Target, the cytotoxic translational repressor of a toxin-antitoxin stability system from an unclassified Candidatus Nanohaloarchaea, possibly one domain of it: MNYSFKETAKNSLEELDVDEVKEILRLIEEMIEEGFSHPKVKMIKERNGDWVYRLKVDRENTNHRVFLDYVEGDIKILDIMHRDVAYEGKYGNG
Starting binder, a nanobody of 114 residues: QVQLVESGGGLVQAGGSLRLSCAASGSIFGLYVEGWYRQAPGKQRELVAAITSIEIIHYADSVKGRFTLSRDNAKNTVYLQMNSLKPEDTAVYYCNVSYKRDYWGQGTQVTVSS

The two are predicted to dock like this:
């Protein structure tokens, strides 16, 4: 199973502390190994009605939400946002 | 079993240069984050530079423009080129490989004399 990052997600990682990046990548790999039944993964409905997977990263100093799609056997990381702002736009209630 | 072998530390005069190397054993290299931390006596360990699996490189503000992190995936080795060294750079430098958990080298002493 391969995964890739959309440019928005890459830009978010560039702005995070390295310790936050480590925890986020660690949780992504954990999800890949366990599958989408992983307890931190949930399908949520975007404001526009589309479905997306959300990985919840809540560890020590890292409180982020990772939004991703699963298409044709590949995972695409769409956005990485701090929990305080993650649901203010397309992934929240309008 | 993961082993990290650090080299390249030593004593150098201010303004000089050193190149640190860290070779990782096993298949963990290049998967998450690799880099260097340092710890001076009486201080907390701090990030110096790190590179991610997606080629994003972070530098501490105190070393930007003077230190360069690079990675050779064929040799499972990460390098830290340290130029324009200052006495404030004196510390034990630790290689770090993060894959599922953090792996640390034993440390290599860098001493910059004035």

Residues are numbered by simple count along each chain, not by an antibody scheme. Every structure and every outcome below is computed by a model, not measured, and whether any of these designs really binds is unknown.

The site is mostly helical. Target residues K10, L13, E14, V18, K22, L25, R26, E29 and E33 lie on helices, joined by Y3 and F5 from strands and L16 from a loop. Greasy side chains therefore sit among charged ones of both signs, and a binder has to satisfy both.

The nanobody meets this surface with three loops, CDR1 to CDR3, and a little framework. In CDR1, the binder's V33 rests on target K22, and Y32 covers L25, R26 and E29. In CDR2, A50 and H58 touch V18, I54 meets F5, and I56 covers K10, L13 and E14. CDR3 is the polar part: N96 hydrogen-bonds to K22, S98 to R26, K100 forms a salt bridge with E33, and D102 forms salt bridges with K22 and R26. From the framework, L47 touches V18 and Y37 hydrogen-bonds to K22.

Each round applies one or more changes to the incumbent, the best design so far.

## Round 1: S53T, I56L and D102E

Carrying S53T, I56L and D102E, the binder is predicted to attach to the target more firmly than the starting design, so all three changes are carried forward. S53 and I56 are in CDR2, D102 in CDR3. L56 covers the same target residues as I56 did (K10, L13, E14), and E102 keeps the salt bridges to K22 and R26. T53 has no lasting contact, where S53 had only a marginal one with L25. The larger shift is in CDR1, where the binder's L31 now reaches Y3, F5 and L25 while Y32 leaves L25, R26 and E29. The substitutions are conservative, and nothing here separates their effects.

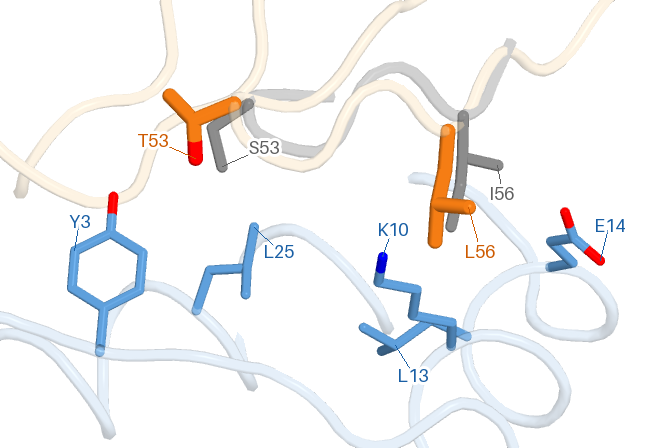
Close-up of I56L and S53T, with the old side chains in gray, the new ones in orange and target residues Y3, K10, L13, E14 and L25 in blue. In every panel, a dashed line is a polar contact in that particular model; only those that persist from model to model count as bonds in the text.

## Round 2: G30E

If G30E is applied to the binder, predicted binding goes down, and the incumbent stays. G30 is in CDR1, where its backbone hydrogen-bonds to target Y3. E30 has a side chain that lies against target E29, and the bond to Y3 is no longer seen. Glycine has no side chain, so a likely reason is that this spot has little room for one, and a negative charge beside E29 would not help.

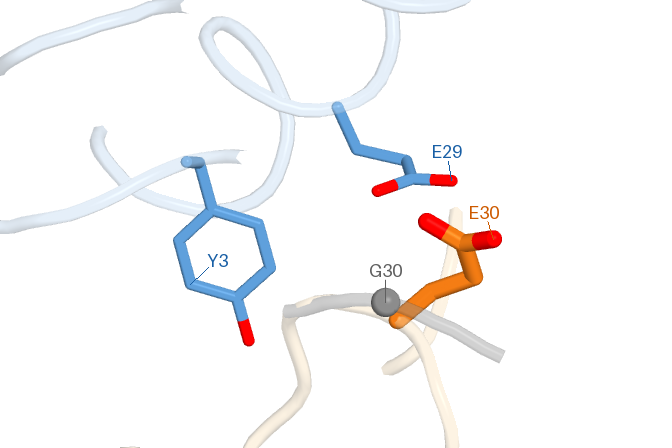
Close-up of G30E, with target residues Y3 and E29.

## Round 3: V33W

After V33W, the binder is predicted to hold on to the target much more loosely than the incumbent does, and the change is dropped. V33, in CDR1, rests on target K22. The model does not place W33 reliably, so its contacts cannot be read. Tryptophan is far larger than valine, and its bulk is the probable difficulty.

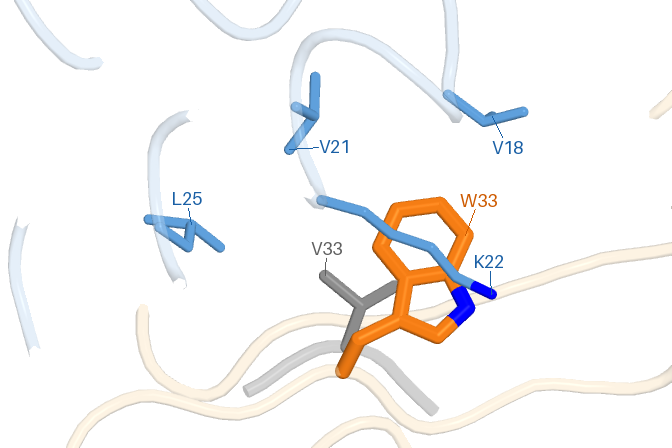
Close-up of V33W, with target residues V18, V21, K22 and L25.

## Round 4: L56V

Scored: L56V, in CDR2. Verdict: a predicted gain, and V56 joins the incumbent. The shorter valine still covers target K10, L13 and E14. Around it, the binder's I54 picks up contact with K10, and the side chain of H58 now hydrogen-bonds to the backbone of L13 and E14. Perhaps the smaller side chain lets its neighbours settle closer without giving up its own greasy contact.

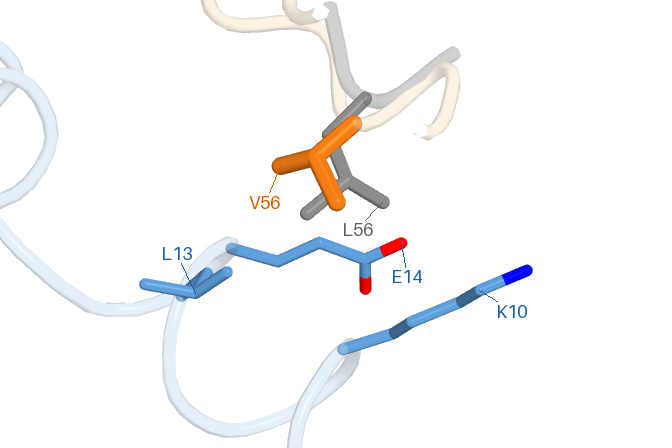
Close-up of L56V, with target residues K10, L13 and E14.

## Round 5: L31M, I54T and E102Y

Carrying L31M, I54T and E102Y, the binder is predicted to attach to the target much less firmly, and the incumbent stays. In the incumbent, L31 (CDR1) lies against target Y3, F5, L25, I28 and E29, and its backbone hydrogen-bonds to Y3 and E29. I54 (CDR2) touches F5 and K10, and E102 (CDR3) pairs with K22 and R26. None of the three new side chains is placed reliably. Tyrosine carries no negative charge, so losing the salt bridges is a likely part of the cost, but the round cannot apportion it.

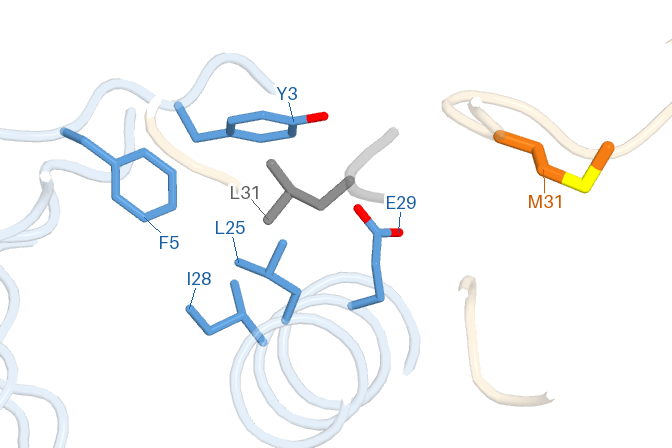
Close-up of L31M, the variant laid onto the earlier design's pose, with target residues Y3, F5, L25, I28 and E29.

## Round 6: V56G and K100N

If V56G and K100N are applied to the binder, predicted binding goes down sharply, and neither is kept. V56 (CDR2) covers target K10, L13 and E14, while G56 makes no steady contact. K100 (CDR3) has a salt bridge with E33 and a backbone hydrogen bond to R26, while N100 has only a marginal touch on R26. The binder's Y99 gains a backbone hydrogen bond to R26, but I54 loses K10. Glycine has no side chain to offer and asparagine no charge, so both changes plausibly contribute.

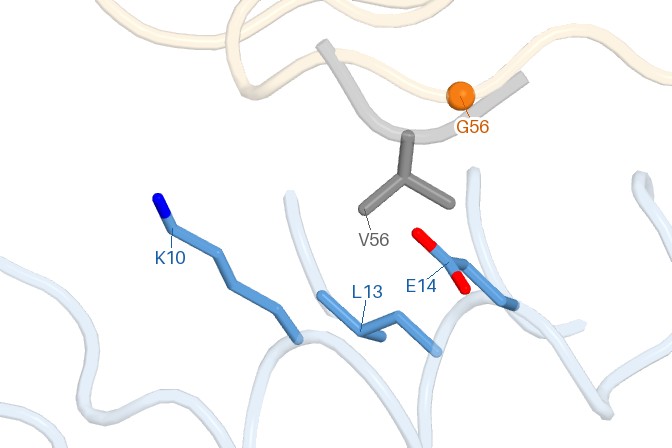
Close-up of V56G, with target residues K10, L13 and E14.

## Round 7: V33Y

After V33Y, the binder is predicted to hold on to the target much more loosely than the incumbent does, and V33 stays. This CDR1 tyrosine does make contact: it keeps target K22 and adds V18. The losses are next door in CDR2, where the binder's A50 comes away from V18, and H58 loses both its packing on E14 and its hydrogen bond to the E14 backbone. A side chain too big for the spot, displacing its neighbours, would account for this.

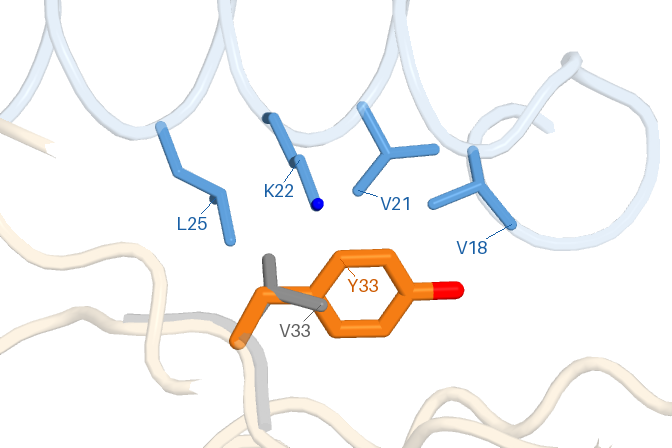
Close-up of V33Y, with target residues V18, V21, K22 and L25.

## Round 8: A50R

Scored: A50R, in CDR2. Verdict: a large predicted loss, and the incumbent is unchanged. A50 is a small greasy residue resting on target V18. R50 is not placed with any certainty. Arginine is long and charged, a poor match for a valine neighbour, which is the likeliest reason.

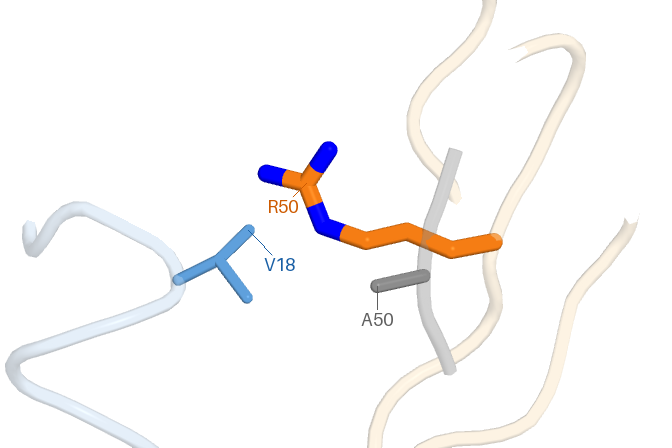
Close-up of A50R, with target residue V18.

## Round 9: F29S

Carrying F29S, the binder is predicted to attach to the target more firmly, and S29 is carried forward. Position 29 is in CDR1, at the margin of the interface. Phenylalanine has only a glancing contact with target E29, and so does serine. The swap replaces a large greasy ring with a small polar group, but the contacts do not explain the gain.

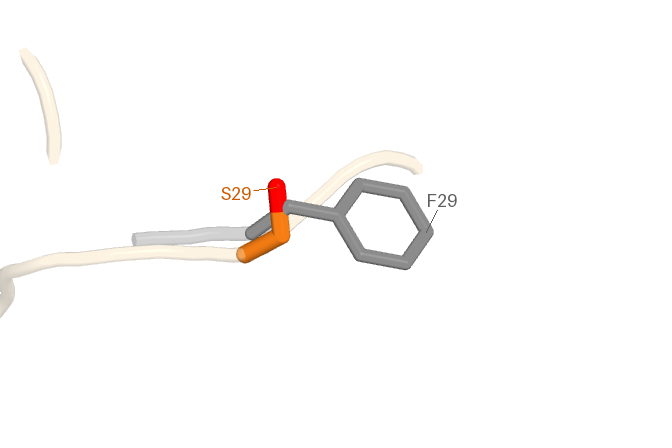
Close-up of F29S, with no target residue close enough to be drawn.

## Round 10: I54L and E102K

If I54L and E102K are applied to the binder, predicted binding goes down sharply, and both are dropped. In CDR2, L54 keeps target F5 but loses K10. In CDR3, E102 has a salt bridge with K22, while K102 has no steady contact. Elsewhere in the binder, G30 loses its backbone hydrogen bond to Y3, V56 its contact with K10, and H58 its bond to the E14 backbone. A positive charge facing K22 should repel it, a likely part of the loss, though I54L is not tested apart.

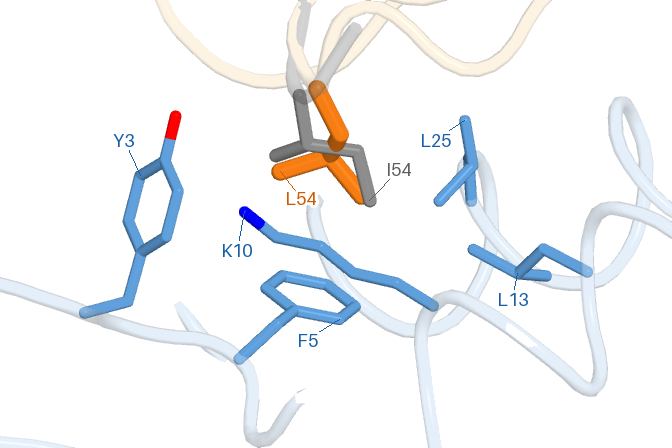
Close-up of I54L, with target residues Y3, F5, K10, L13 and L25.

## Round 11: L31V and Y99V

After L31V and Y99V, the binder is predicted to hold on to the target much more loosely than the incumbent does, and neither is kept. In CDR1, V31 still touches target Y3 and L25 and has backbone hydrogen bonds to Y3 and E29, but it no longer reaches F5 or I28. In CDR3, V99 gains contact with K22, L25 and R26, where Y99 only grazed E29. Meanwhile the binder's G30 loses its bond to Y3, and H58 loses E14. Valine's shorter side chain may cover too little at position 31, but the two changes are not separated.

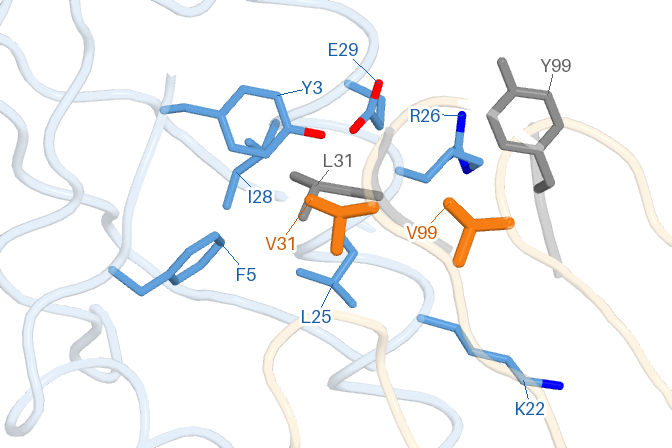
Close-up of L31V and Y99V, with target residues Y3, F5, K22, L25, R26, I28 and E29.

## Round 12: E34R and E102D

Scored: E34R, in CDR1, and E102D, in CDR3. Verdict: a predicted gain, and both are carried forward. Position 34 has no steady target contact before or after. D102 has salt bridges with target K22 and R26, where E102 had only the one to K22. The binder's S98 also hydrogen-bonds to R26, and K100 now lies against E29, while G30 loses its backbone bond to Y3. The second salt bridge is a plausible source of the gain, but E34R cannot be ruled out as a contributor.

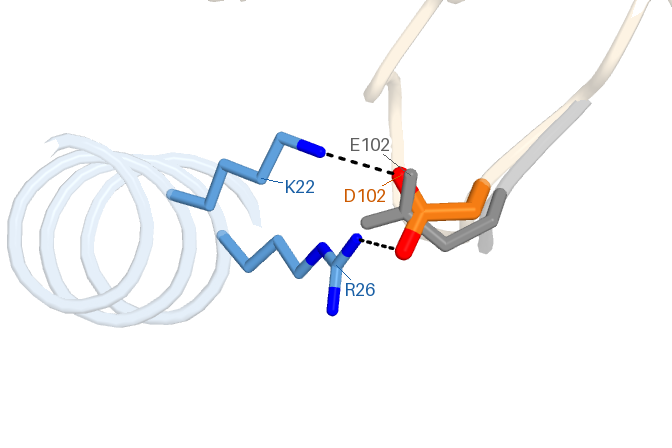
Close-up of E102D, with target residues K22 and R26.

## Round 13: V56K

Carrying V56K, the binder is predicted to attach to the target less firmly, and V56 stays. In this CDR2 position, lysine keeps target E14 but loses K10 and L13. The binder's I54 gains L13, yet T52 comes away from L25, and H58 loses its hydrogen bonds to the backbone of L13 and E14. Lysine's positive charge is unwelcome near K10, which probably explains part of the drop.

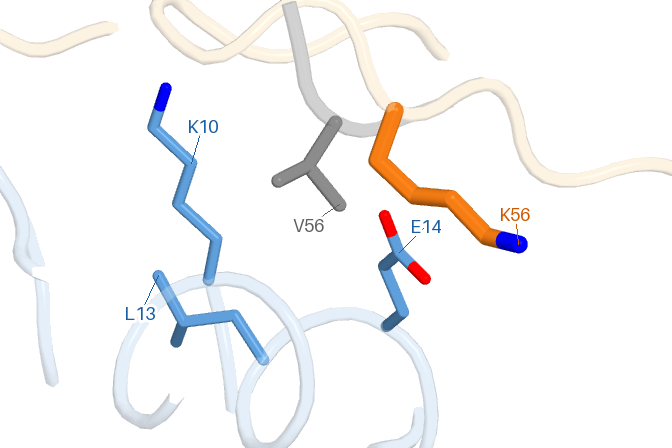
Close-up of V56K, with target residues K10, L13 and E14.

## Round 14: T52R, N96L and Y99I

If T52R, N96L and Y99I are applied to the binder, predicted binding goes down sharply, and the incumbent stays. T52 (CDR2) touches target L25, N96 (CDR3) hydrogen-bonds to K22, and Y99 (CDR3) only grazes E29. None of the replacements is placed reliably. Leucine's side chain cannot hydrogen-bond, so losing the N96 bond to K22 is one probable cost among three untangled changes.

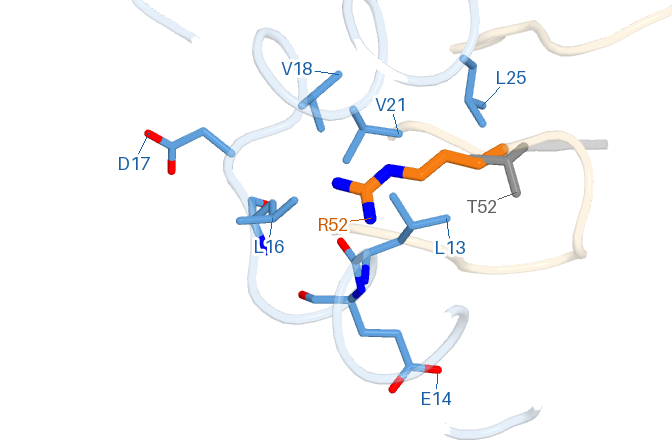
Close-up of T52R, the variant laid onto the earlier design's pose, with target residues L13, E14, L16, D17, V18, V21 and L25.

## Round 15: G30Q

After G30Q, the binder is predicted to hold on to the target much more loosely than the incumbent does, and G30 stays. In CDR1, glycine only grazes target Y3 and E29. Q30 gains packing on Y3 and a backbone hydrogen bond to it, but the binder's L31 loses its backbone bond to E29, and K100 loses its packing there. Glutamine is neutral, so charge cannot be the objection this time. Side-chain bulk fits both this result and that of G30E.

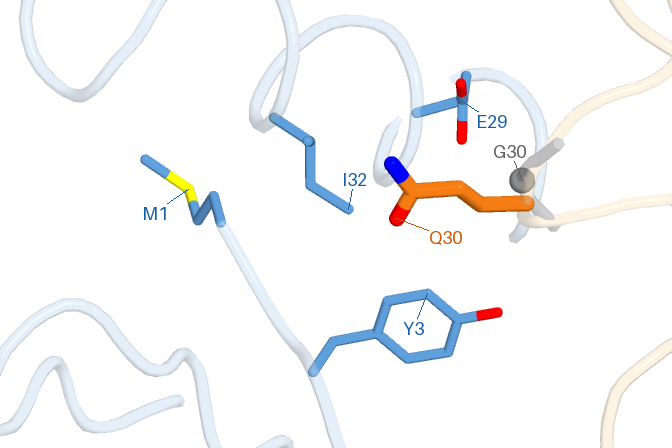
Close-up of G30Q, with target residues M1, Y3, E29 and I32.

## Round 16: V33Y, T52I and I54K

Scored: V33Y in CDR1, with T52I and I54K in CDR2. Verdict: a large predicted loss, and none is kept. Y33 again touches target V18 and K22, and again the binder's A50 loses V18. I52 exchanges L25 for L13 and V21. K54 gives up F5 and K10 with no steady contact in return. E55 gains a salt bridge with K10 and T53 touches F5, but V56 loses L13, and H58 its bond to the L13 backbone. V33Y alone already predicts a large loss, so it probably contributes here; the other two remain unresolved.

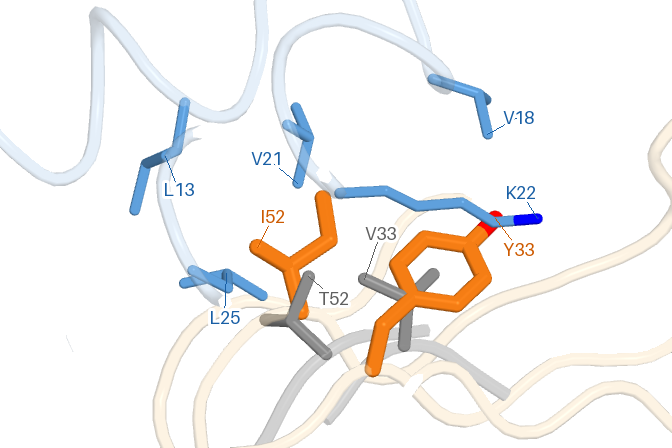
Close-up of V33Y and T52I, with target residues L13, V18, V21, K22 and L25.

## Round 17: G30L and L31I

Carrying G30L and L31I, the binder is predicted to attach to the target much less firmly, and the incumbent stands. Both positions are in CDR1. L30 gains packing on target Y3 and a backbone hydrogen bond to it. I31 keeps Y3 and L25 but loses F5, I28 and the backbone bond to E29, and the binder's K100 also leaves E29. A bulkier residue at 30 and a differently shaped one at 31 may both matter, and the pair is not separated.

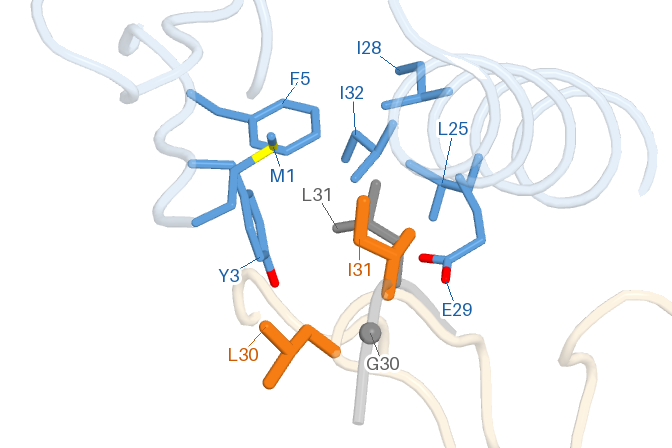
Close-up of L31I and G30L, with target residues M1, Y3, F5, L25, I28, E29 and I32.

## The best design

The best design is the incumbent from round 12, predicted to bind far better than the start. It differs by F29S, E34R, S53T and I56V; position 102 has returned to aspartate.

Final binder: QVQLVESGGGLVQAGGSLRLSCAASGSISGLYVRGWYRQAPGKQRELVAAITTIEVIHYADSVKGRFTLSRDNAKNTVYLQMNSLKPEDTAVYYCNVSYKRDYWGQGTQVTVSS

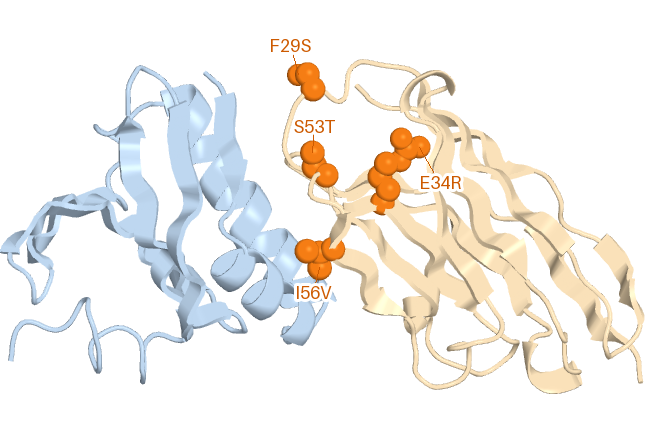
The whole final complex, with the target in pale blue, the binder in pale orange and the side chains that differ from the start as orange spheres.

## What this target wants from a binder

The predictions favor a compact greasy centre with charged partners beside it. At 56, a mid-sized greasy side chain suits target K10, L13 and E14. Valine beats leucine and lysine in direct comparisons, and glycine does badly, though alongside K100N. At 50, small alanine fits against V18, and arginine does not. At 33, valine is favored over the much larger tyrosine and tryptophan.

At 30, glycine is the safe choice: glutamate and glutamine each lose alone, and leucine loses in company. At 31, leucine reaches Y3, F5, L25 and I28. Methionine, valine and isoleucine all appear in losing rounds, but never alone. The same doubt covers 54, where isoleucine meets F5 and K10 and threonine, leucine and lysine all come in losing combinations.

In CDR3, position 102 calls for a negative charge facing K22 and R26. Both acids appear in improved designs, while tyrosine and lysine appear only in poor ones, always with other changes. Keeping K100 opposite E33 and N96 beside K22 is sensible on the same combined evidence.

The things to avoid are bulk at 30, 33 and 50, positive charge near K10 or K22, and the assumption that a new contact means a better binder. Y33 and Q30 both gain contacts while their neighbours lose them, and both are predicted to bind much less well. F29S teaches the reverse: a change can be predicted to help with no visible change in contact.